# Mutating a minibinder against an archaeal metallopeptidase domain

The target is a metallopeptidase domain-containing protein from a Candidatus Bathyarchaeota archaeon, and the sequence used here may cover just one domain of it. Its binding site centres on a β-strand near the C-terminus, flanked by loops and by a helix bearing positively charged side chains.

Target sequence: MKEIDIVECRRIFRKVKHTVKRIAGIERPSLTLAIQKLPPHIEAYHPVGTHYVVINRDLLSRIFSMTDSRETIESYLFPLLLHEYLHSFGFDENYTYHLTIEICSRVFGEDSLATHIAKYGVSSVIGRVESEENGRRSSVEVIGDLDLDNQSYIA

Starting minibinder, 86 residues: QELSEEEEYEILLEATLLFLQILDEIIENSKNLEERKEAFEEFKEEAAELAEEYGLDADFEVEFYKDDDDDEYYVVLYIDVSFPEQ

Structure prediction before any mutation:
């Protein structure tokens, strides 16, 4: 089983949220990351009516197995998570696509790996991810922030 | 008459979506660590009932963590769902 660094996934998703707030002035801070086994052709999705962004477990395992570079991992994940995060605001595919590219270009550079992935998909870099498990089992990890009562929040 | 791999997979995805909806509803009102822990126990009970309705085996595990970088707490909920062996 390939090691997935949940802490790094959480950090990148929080960076996506912060970046969208800074650049576009919008946010959904309660949106929660989930990791689930999905069909190979689905990299990530936002289930309508929920507070979740779901990323394909096999894809994530592949990314973490290919490199130890945090910068490279971020370049793979940021555009994927950003795309779904933008969908969560109700944007259509065309607007989401172009805004994803614009944001990746501003953060990482027009010629960056992240911007390339925003344009052409992660499969253009790492190919199609195969599933080894049969369809009779599924596992999901939900990574939820604990925003506990904190008087300093108000101050 | 057995379900295709696609049909079984779709059932697992549908069940997982419903688990997430139950989770959202249950944890929305928790305000502190103790209430959040109780909310996860309530989630496990309701999700287990739903899994039984779908004829599925389900396991749930909750782990609480502290992120050293931002000094914030987070939780990982593990959900493992499967069709029973024949």
């Amino acid at each position: 089983m390939k090691e997935i660094d949940i802490v790094e996934c959480r950090r990148i998703f929080r960076k996506v949220k912060h970046t969208v707030k800074r650049i576009a002035g919008i946010e959904r801070p309660s949106l929660t990351l989930a990791i689930q086994k999905l069909p190979p052709h689905i990299e990530a999705y936002h289930p309508v009516g929920t507070h979740y962004v779901v990323i394909n477990r096999d894809l994530l395992s592949r990314i973490f197995s290919m490199t130890d570079s945090r910068e490279t991992i971020e370049s793979y994940l940021f555009p994927l998570l950003l795309h779904e995060y933008l969908h969560s605001f109700g944007f259509d595919e065309n607007y989401t696509y172009h805004l994803t590219i614009e944001i990746c270009s501003r953060v990482f550079g027009e010629d960056s790996l992240a911007t390339h992935i925003a344009k052409y998909g992660v499969s253009s870099v790492i190919g199609r991810v195969e599933s080894e498990e049969n369809g009779r089992r599924s596992s999901v990890e939900v990574i939820g922030d604990l925003d506990l009562d904190n008087q300093s929040y108000i101050a | 008459q057995e379900l295709s791999e696609e049909e079984e997979y779709e059932i697992l995805l549908e069940a997982t979506l419903l688990f997430l909806q139950i989770l959202d509803e249950i944890i929305e009102n928790s305000k502190n660590l103790e209430e959040r822990k109780e909310a996860f126990e309530e989630f496990k009970e309701e999700a287990a009932e739903l899994a039984e309705e779908y004829g599925l085996d389900a396991d749930f595990e909750v782990e609480f963590y502290k992120d050293d970088d931002d000094d914030e707490y987070y939780v990982v909920l593990y959900i493992d769902v499967s069709f029973p062996e024949q």

All structures and binding effects described here were computed, not measured.

In the starting model, the binder's second strand paired through backbone hydrogen bonds with the target stretch from R136 to L146. The binder's first helix lay alongside, reaching from target R136 to H51 and Y52. Each step mutated the baseline, meaning the best design so far, and was compared with it.

## Step 1: T16K

T16K, in the binder's first helix, was predicted to destabilize the complex. The threonine had hydrogen-bonded to target Q36 and rested against Q36 and V140. Lysine kept the V140 contact but left Q36 for a hydrogen bond to target S138. A long, charged side chain may be a poor neighbour for the nonpolar V140, even with a polar partner in reach. The mutation was dropped.

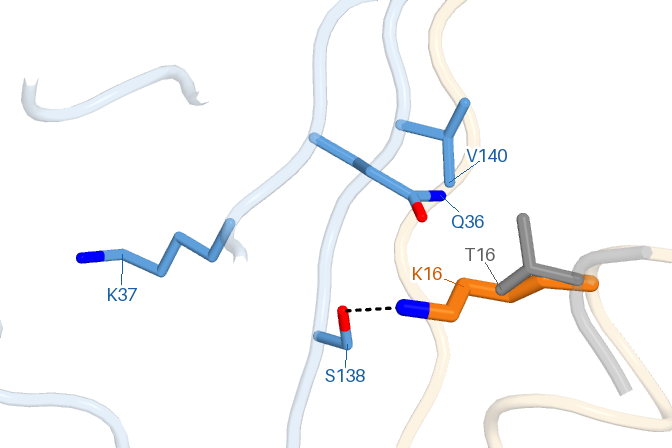
T16K near target Q36, K37, S138 and V140, with the old side chain in gray, the new one in orange and target residues in blue. Dashes in these pictures mark polar contacts in a single prediction; only those that persist from model to model count as bonds in the text.

## Step 2: T16L/L20M/Y74D

With T16L/L20M in the first helix and Y74D in the second strand, predicted binding was weaker. Binder L16 traded target Q36 for contacts with S138 and S139, while M20 kept target Y52 and added V140.

Binder D74 formed a salt bridge with target R10, where the tyrosine had packed, but also sat near the negatively charged target D145. Meanwhile, binder D70 lost its salt bridges to target R10 and R14. The new charge may have cost more than it gained, though this step did not isolate it. The baseline stayed as it was.

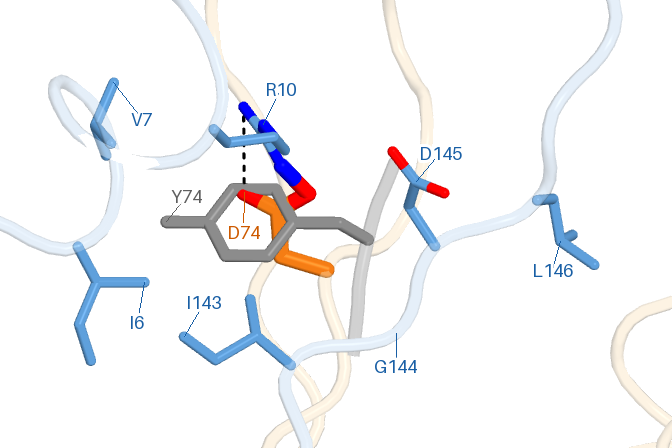
Y74D with nearby target residues, including R10 and D145.

## Step 3: E8Q/Y73V/V81L

The modelled interaction got weaker with E8Q in the first helix and Y73V/V81L in the second strand. Neutral Q8 gave up the salt bridge to target R136, and the smaller V73 packed against target L148 instead of L146. Binder T16 also lost its hydrogen bond to target Q36.

Both mutated strand positions kept their backbone hydrogen bonds, which suggests that the cost lay with the side chains. None of the three mutations was kept.

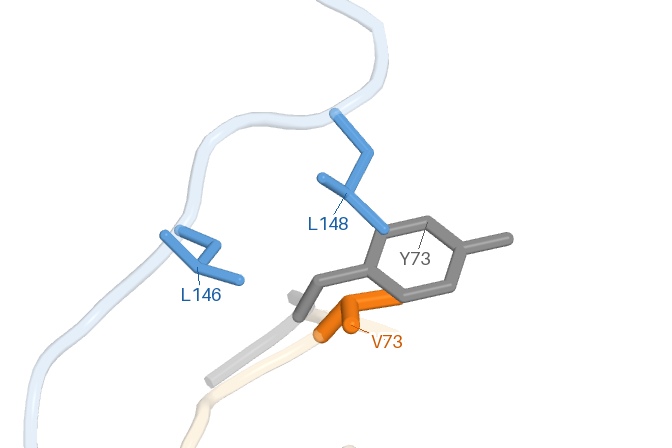
Y73V beside target L146 and L148.

## Step 4: L20I/E72F/D80P

L20I/E72F/D80P was expected to hurt binding and was set aside. In the helix, binder I20 held on to target Y52 and added V140. In the second strand, F72 gained contact with target D147, while P80 lost the aspartate's salt bridge to target R137. Binder L77 also stopped packing against target V142.

Proline has no backbone NH and fits poorly in most strands. That makes it a plausible culprit, although its effect cannot be separated from the others.

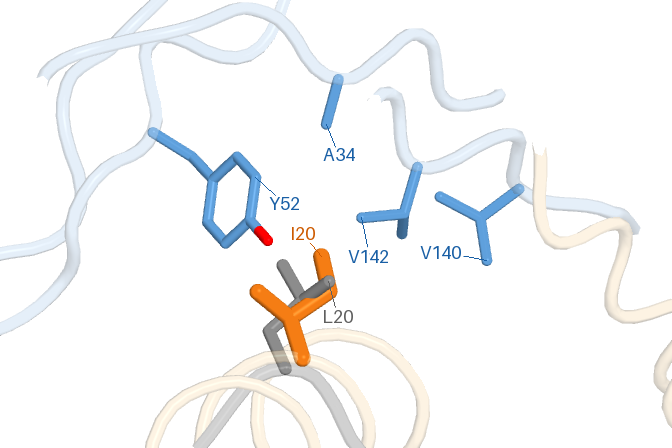
L20I among target A34, Y52, V140 and V142.

## Step 5: L12D/L33F/I79Y

L12D/L33F/I79Y changed the first helix, second helix and second strand, respectively, and predicted binding was far weaker. The variant could not be placed reliably on the target, so its contacts are unknown.

In the baseline, binder L12 lay against target R136, R137 and S138, L33 touched target L148, and I79 paired with the backbone of target V140. Adding a charge at a packed position or crowding in aromatic rings could each have spoiled the fit. The set was discarded.

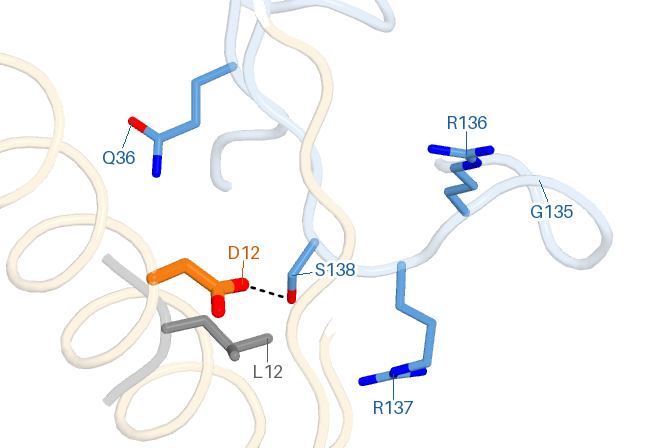
L12D with target Q36 and the stretch from G135 to S138.

## Step 6: D80Q

D80Q, in the second strand, left predicted binding about the same. Glutamine lost the salt bridge to target R137 and only grazed S138 and S139. The hydrogen bond from binder T16 to target Q36 disappeared too, so neither interaction seems essential. This also suggests that losing the R137 salt bridge was not the main problem in step 4. With no gain, the baseline kept D80.

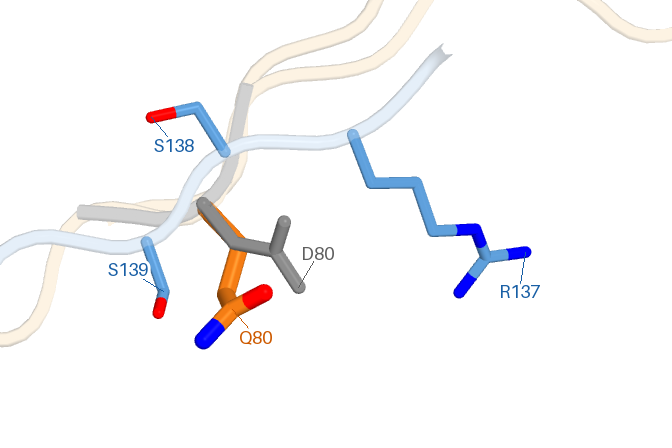
D80Q next to target R137, S138 and S139.

## Step 7: I79K

The neighbouring strand mutation I79K was predicted to destabilize the complex severely. Isoleucine had made a backbone hydrogen bond with target V140, whereas lysine lost it and hardly reached the target. Contacts also vanished elsewhere along the binder: Y73 with target L146, L77 with target V142, and P84 with target R136.

A likely reading is that a hydrophobic side chain here helps seat the whole strand, so even backbone pairing depends on it. I79 stayed.

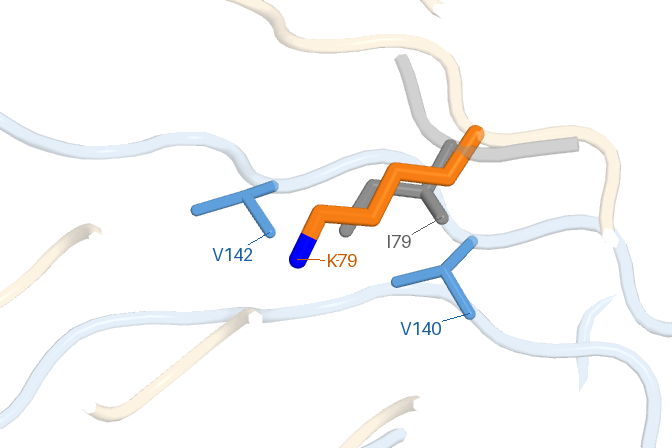
I79K beside target V140 and V142.

## Step 8: Y9N

The modelled interaction was essentially unchanged by Y9N, early in the first helix. Tyrosine had hydrogen-bonded to the backbone of target L38, and the shorter asparagine merely brushed target G135. Hydrogen bonds at the rim of an interface often add little because water can replace them, which may apply here. The mutation was not carried forward.

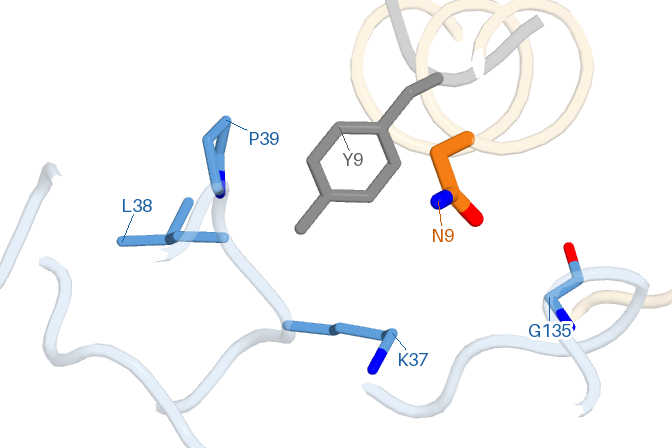
Y9N near target K37, L38, P39 and G135.

## Step 9: L33I/Y74P/I79K

Combining L33I in the second helix with Y74P/I79K in the second strand was expected to hurt binding badly. No dependable arrangement of the complex emerged, so the fate of the old contacts with target L148, R10 and V140 is unknown.

I79K had been very damaging alone and could account for the result. A proline in the pairing strand may have added strain. All three mutations were dropped.

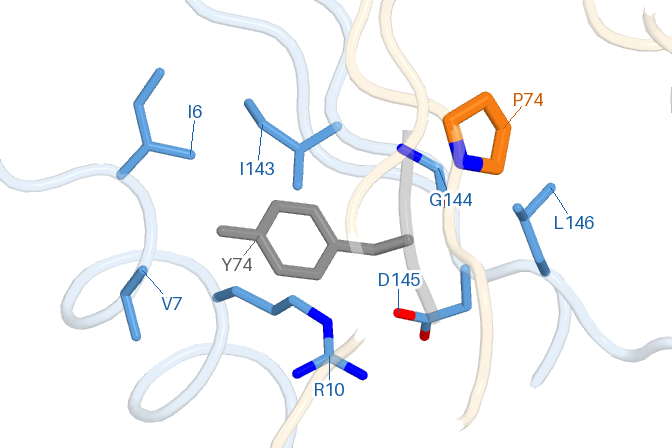
Y74P, with the variant laid onto the earlier design's pose, near target residues including R10 and I143 to L146.

## Step 10: Y74E

Predicted binding was much weaker with Y74E alone, and the baseline kept its tyrosine. That second-strand residue had lain against target R10, but the glutamate variant gave no trustworthy structure to compare.

An acid might look like a natural partner for arginine, yet target D145 is also close, as Y74D showed in step 2. An aromatic ring can probably lie against R10 without the repulsion an acid would meet there.

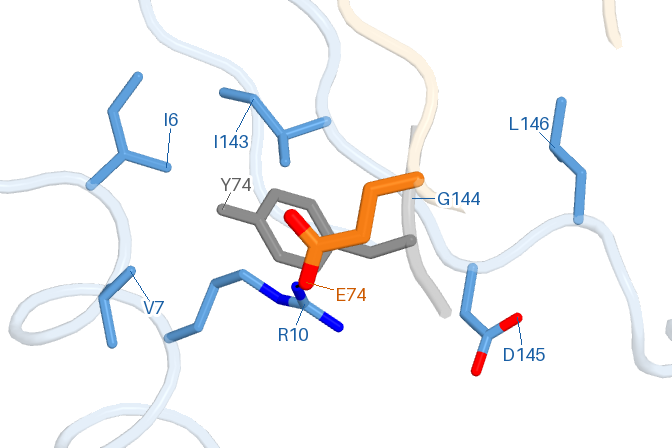
Y74E with target I6, V7, R10 and I143 to L146.

## Step 11: E8D/T16L/E28Q

E8D/T16L/E28Q, all in the first helix, was predicted to stabilize the complex and became the new baseline. Binder D8 preserved the salt bridge to target R136. L16 gave up the hydrogen bond to target Q36 and settled against S138 and S139. Q28 reached target H51, where the glutamate had made no lasting contact.

Elsewhere, binder L20 gained packing with target V140 and V81 with target S138, though L77 lost its packing with target V142. A closer fit along the helix may explain the gain, but no single mutation can take the credit. T16L had also been in the unsuccessful set in step 2, a reminder that a group's outcome need not reflect each member.

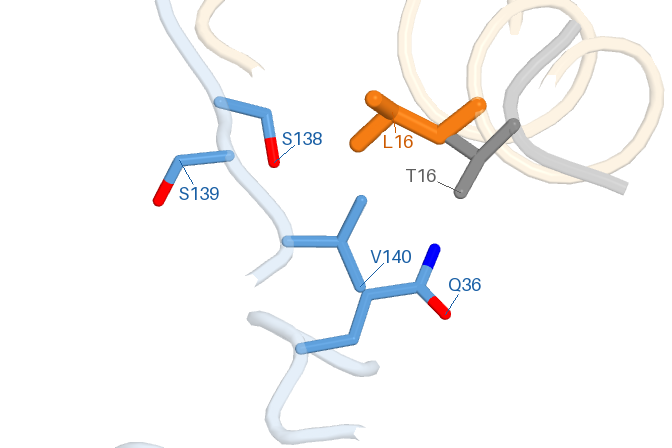
T16L among target Q36, S138, S139 and V140.

## Step 12: L12A/L23E/D24E

The modelled interaction got far weaker with the first-helix mutations L12A/L23E/D24E. Binder A12 lost the leucine's packing along target R136 to S138, and E23 lost the nonpolar contact with target V142. E24, only one carbon longer than aspartate, no longer hydrogen-bonded to target H51 and Y52.

The binder shifted on the target, and its D8 salt bridge to target R136 broke. Several supports for the helix seem to have gone at once, and the variant was rejected.

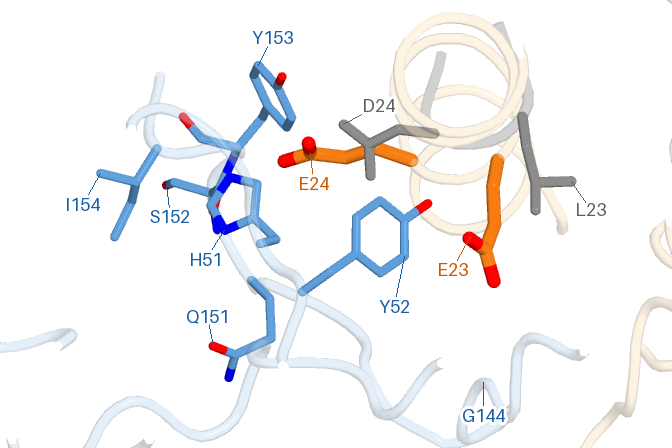
D24E and L23E, with the old binder laid onto the new pose, near target residues including H51, Y52 and G144.

## Step 13: L12R

On its own, L12R was expected to hurt binding greatly. Arginine retained contact with target S138 but not with R136 or R137. The binder shifted again, losing the D8 salt bridge to target R136 and the Y9 hydrogen bond to the backbone of target K37.

Leucine can lie against the nonpolar stems of the target's arginines, whereas another arginine probably meets repulsion. Together with the sets containing L12D and L12A, this points to a need for hydrophobic bulk here. L12 was retained.

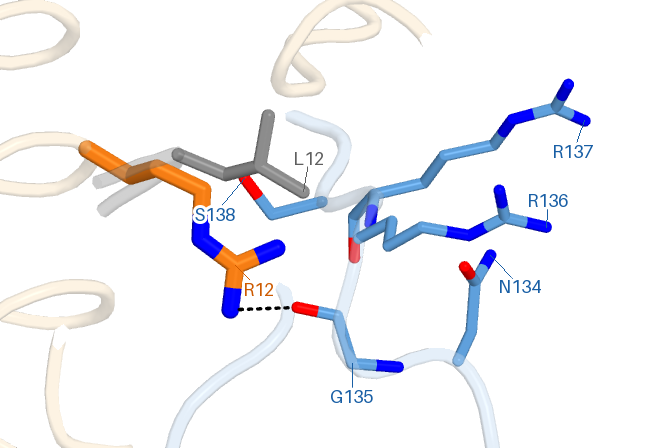
L12R beside the target stretch from N134 to S138.

## Step 14: L23M/Q28H/D80N

L23M/Q28H in the first helix, together with D80N in the second strand, made predicted binding far weaker. Binder M23 failed to keep the contact with target V142, and H28 lost the one with target H51. Binder L20 also lost its packing against target V140 and its backbone hydrogen bond to target Y52.

Binder position 80 made little contact before or after, and it had tolerated glutamine. The helix mutations are therefore the likelier cause, though neither was tested alone. The baseline was unchanged.

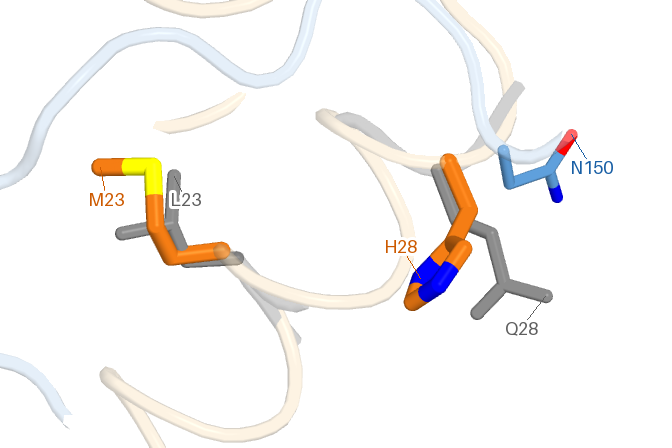
Q28H and L23M, with the old binder laid onto the new pose, shown with target N150.

## Step 15: V75F

With V75F, in the second strand, the modelled interaction got stronger, and the mutation was kept. Valine had packed against target G144 and L146. Phenylalanine preserved those contacts and the backbone hydrogen bond to G144, while extending to target V142 and D145.

Glycine has no side chain, so target G144 probably leaves a hollow between V142 and L146 that a ring fills better than valine does. Elsewhere, binder Y9 gained contact with target E133, and binder E72 came near the like-charged target D145.

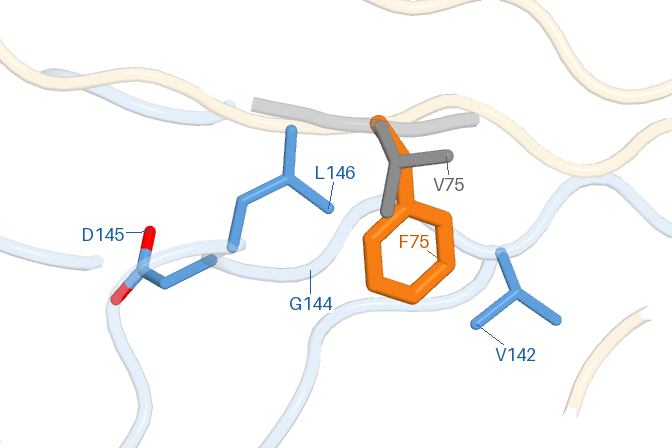
V75F against target V142, G144, D145 and L146.

## The final design: E8D/T16L/E28Q/V75F

The best design combined the mutations from steps 11 and 15. Its predicted binding was far stronger than that of the starting design, and its interface was modelled with confidence.

Final sequence: QELSEEEDYEILLEALLLFLQILDEIIQNSKNLEERKEAFEEFKEEAAELAEEYGLDADFEVEFYKDDDDDEYYFVLYIDVSFPEQ

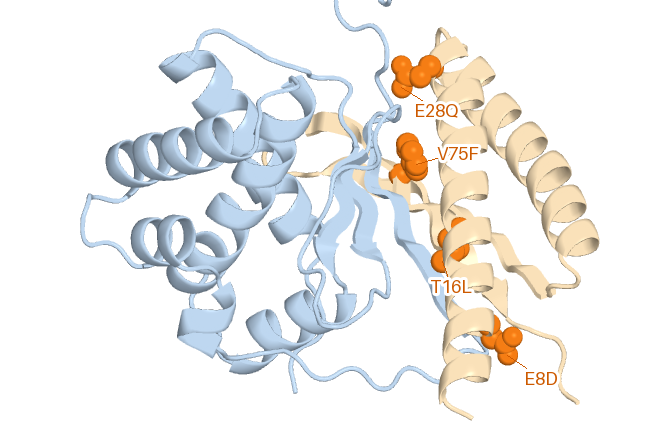
The whole final complex, with the target in pale blue, the binder in pale orange and the E8D/T16L/E28Q/V75F side chains as orange spheres.

## What this target wants from a binder

The predictions favor a binder strand that pairs with target R136 to L146, using the backbone at binder positions 73, 75, 77, 79, 81 and 83. On that strand, they favor phenylalanine at 75 over target G144, a hydrophobic residue such as isoleucine at 79, and tyrosine at 74 against target R10. In the final model, the acids at binder positions 67, 70 and 72 supplied the salt bridges to the target's R10/R14 patch.

Along the binder's first helix, the clearest preference is for leucine at 12. The best model also had leucines at 16, 20 and 23, an acid at 8 for target R136, aspartate at 24 for target H51 and Y52, and glutamine at 28 beside H51, although the evidence for these came mostly from combined mutations. Binder positions 9 and 80 each tolerated a neutral polar replacement.

The predictions argue against lysine at binder positions 16 and 79, arginine at 12 and glutamate at 74. More tentatively, they disfavor prolines in the pairing strand, a smaller residue at 12, and replacing L23 or D24. Although this site carries many charges, the models favor uncharged side chains at most positions where the binder packs closely against it.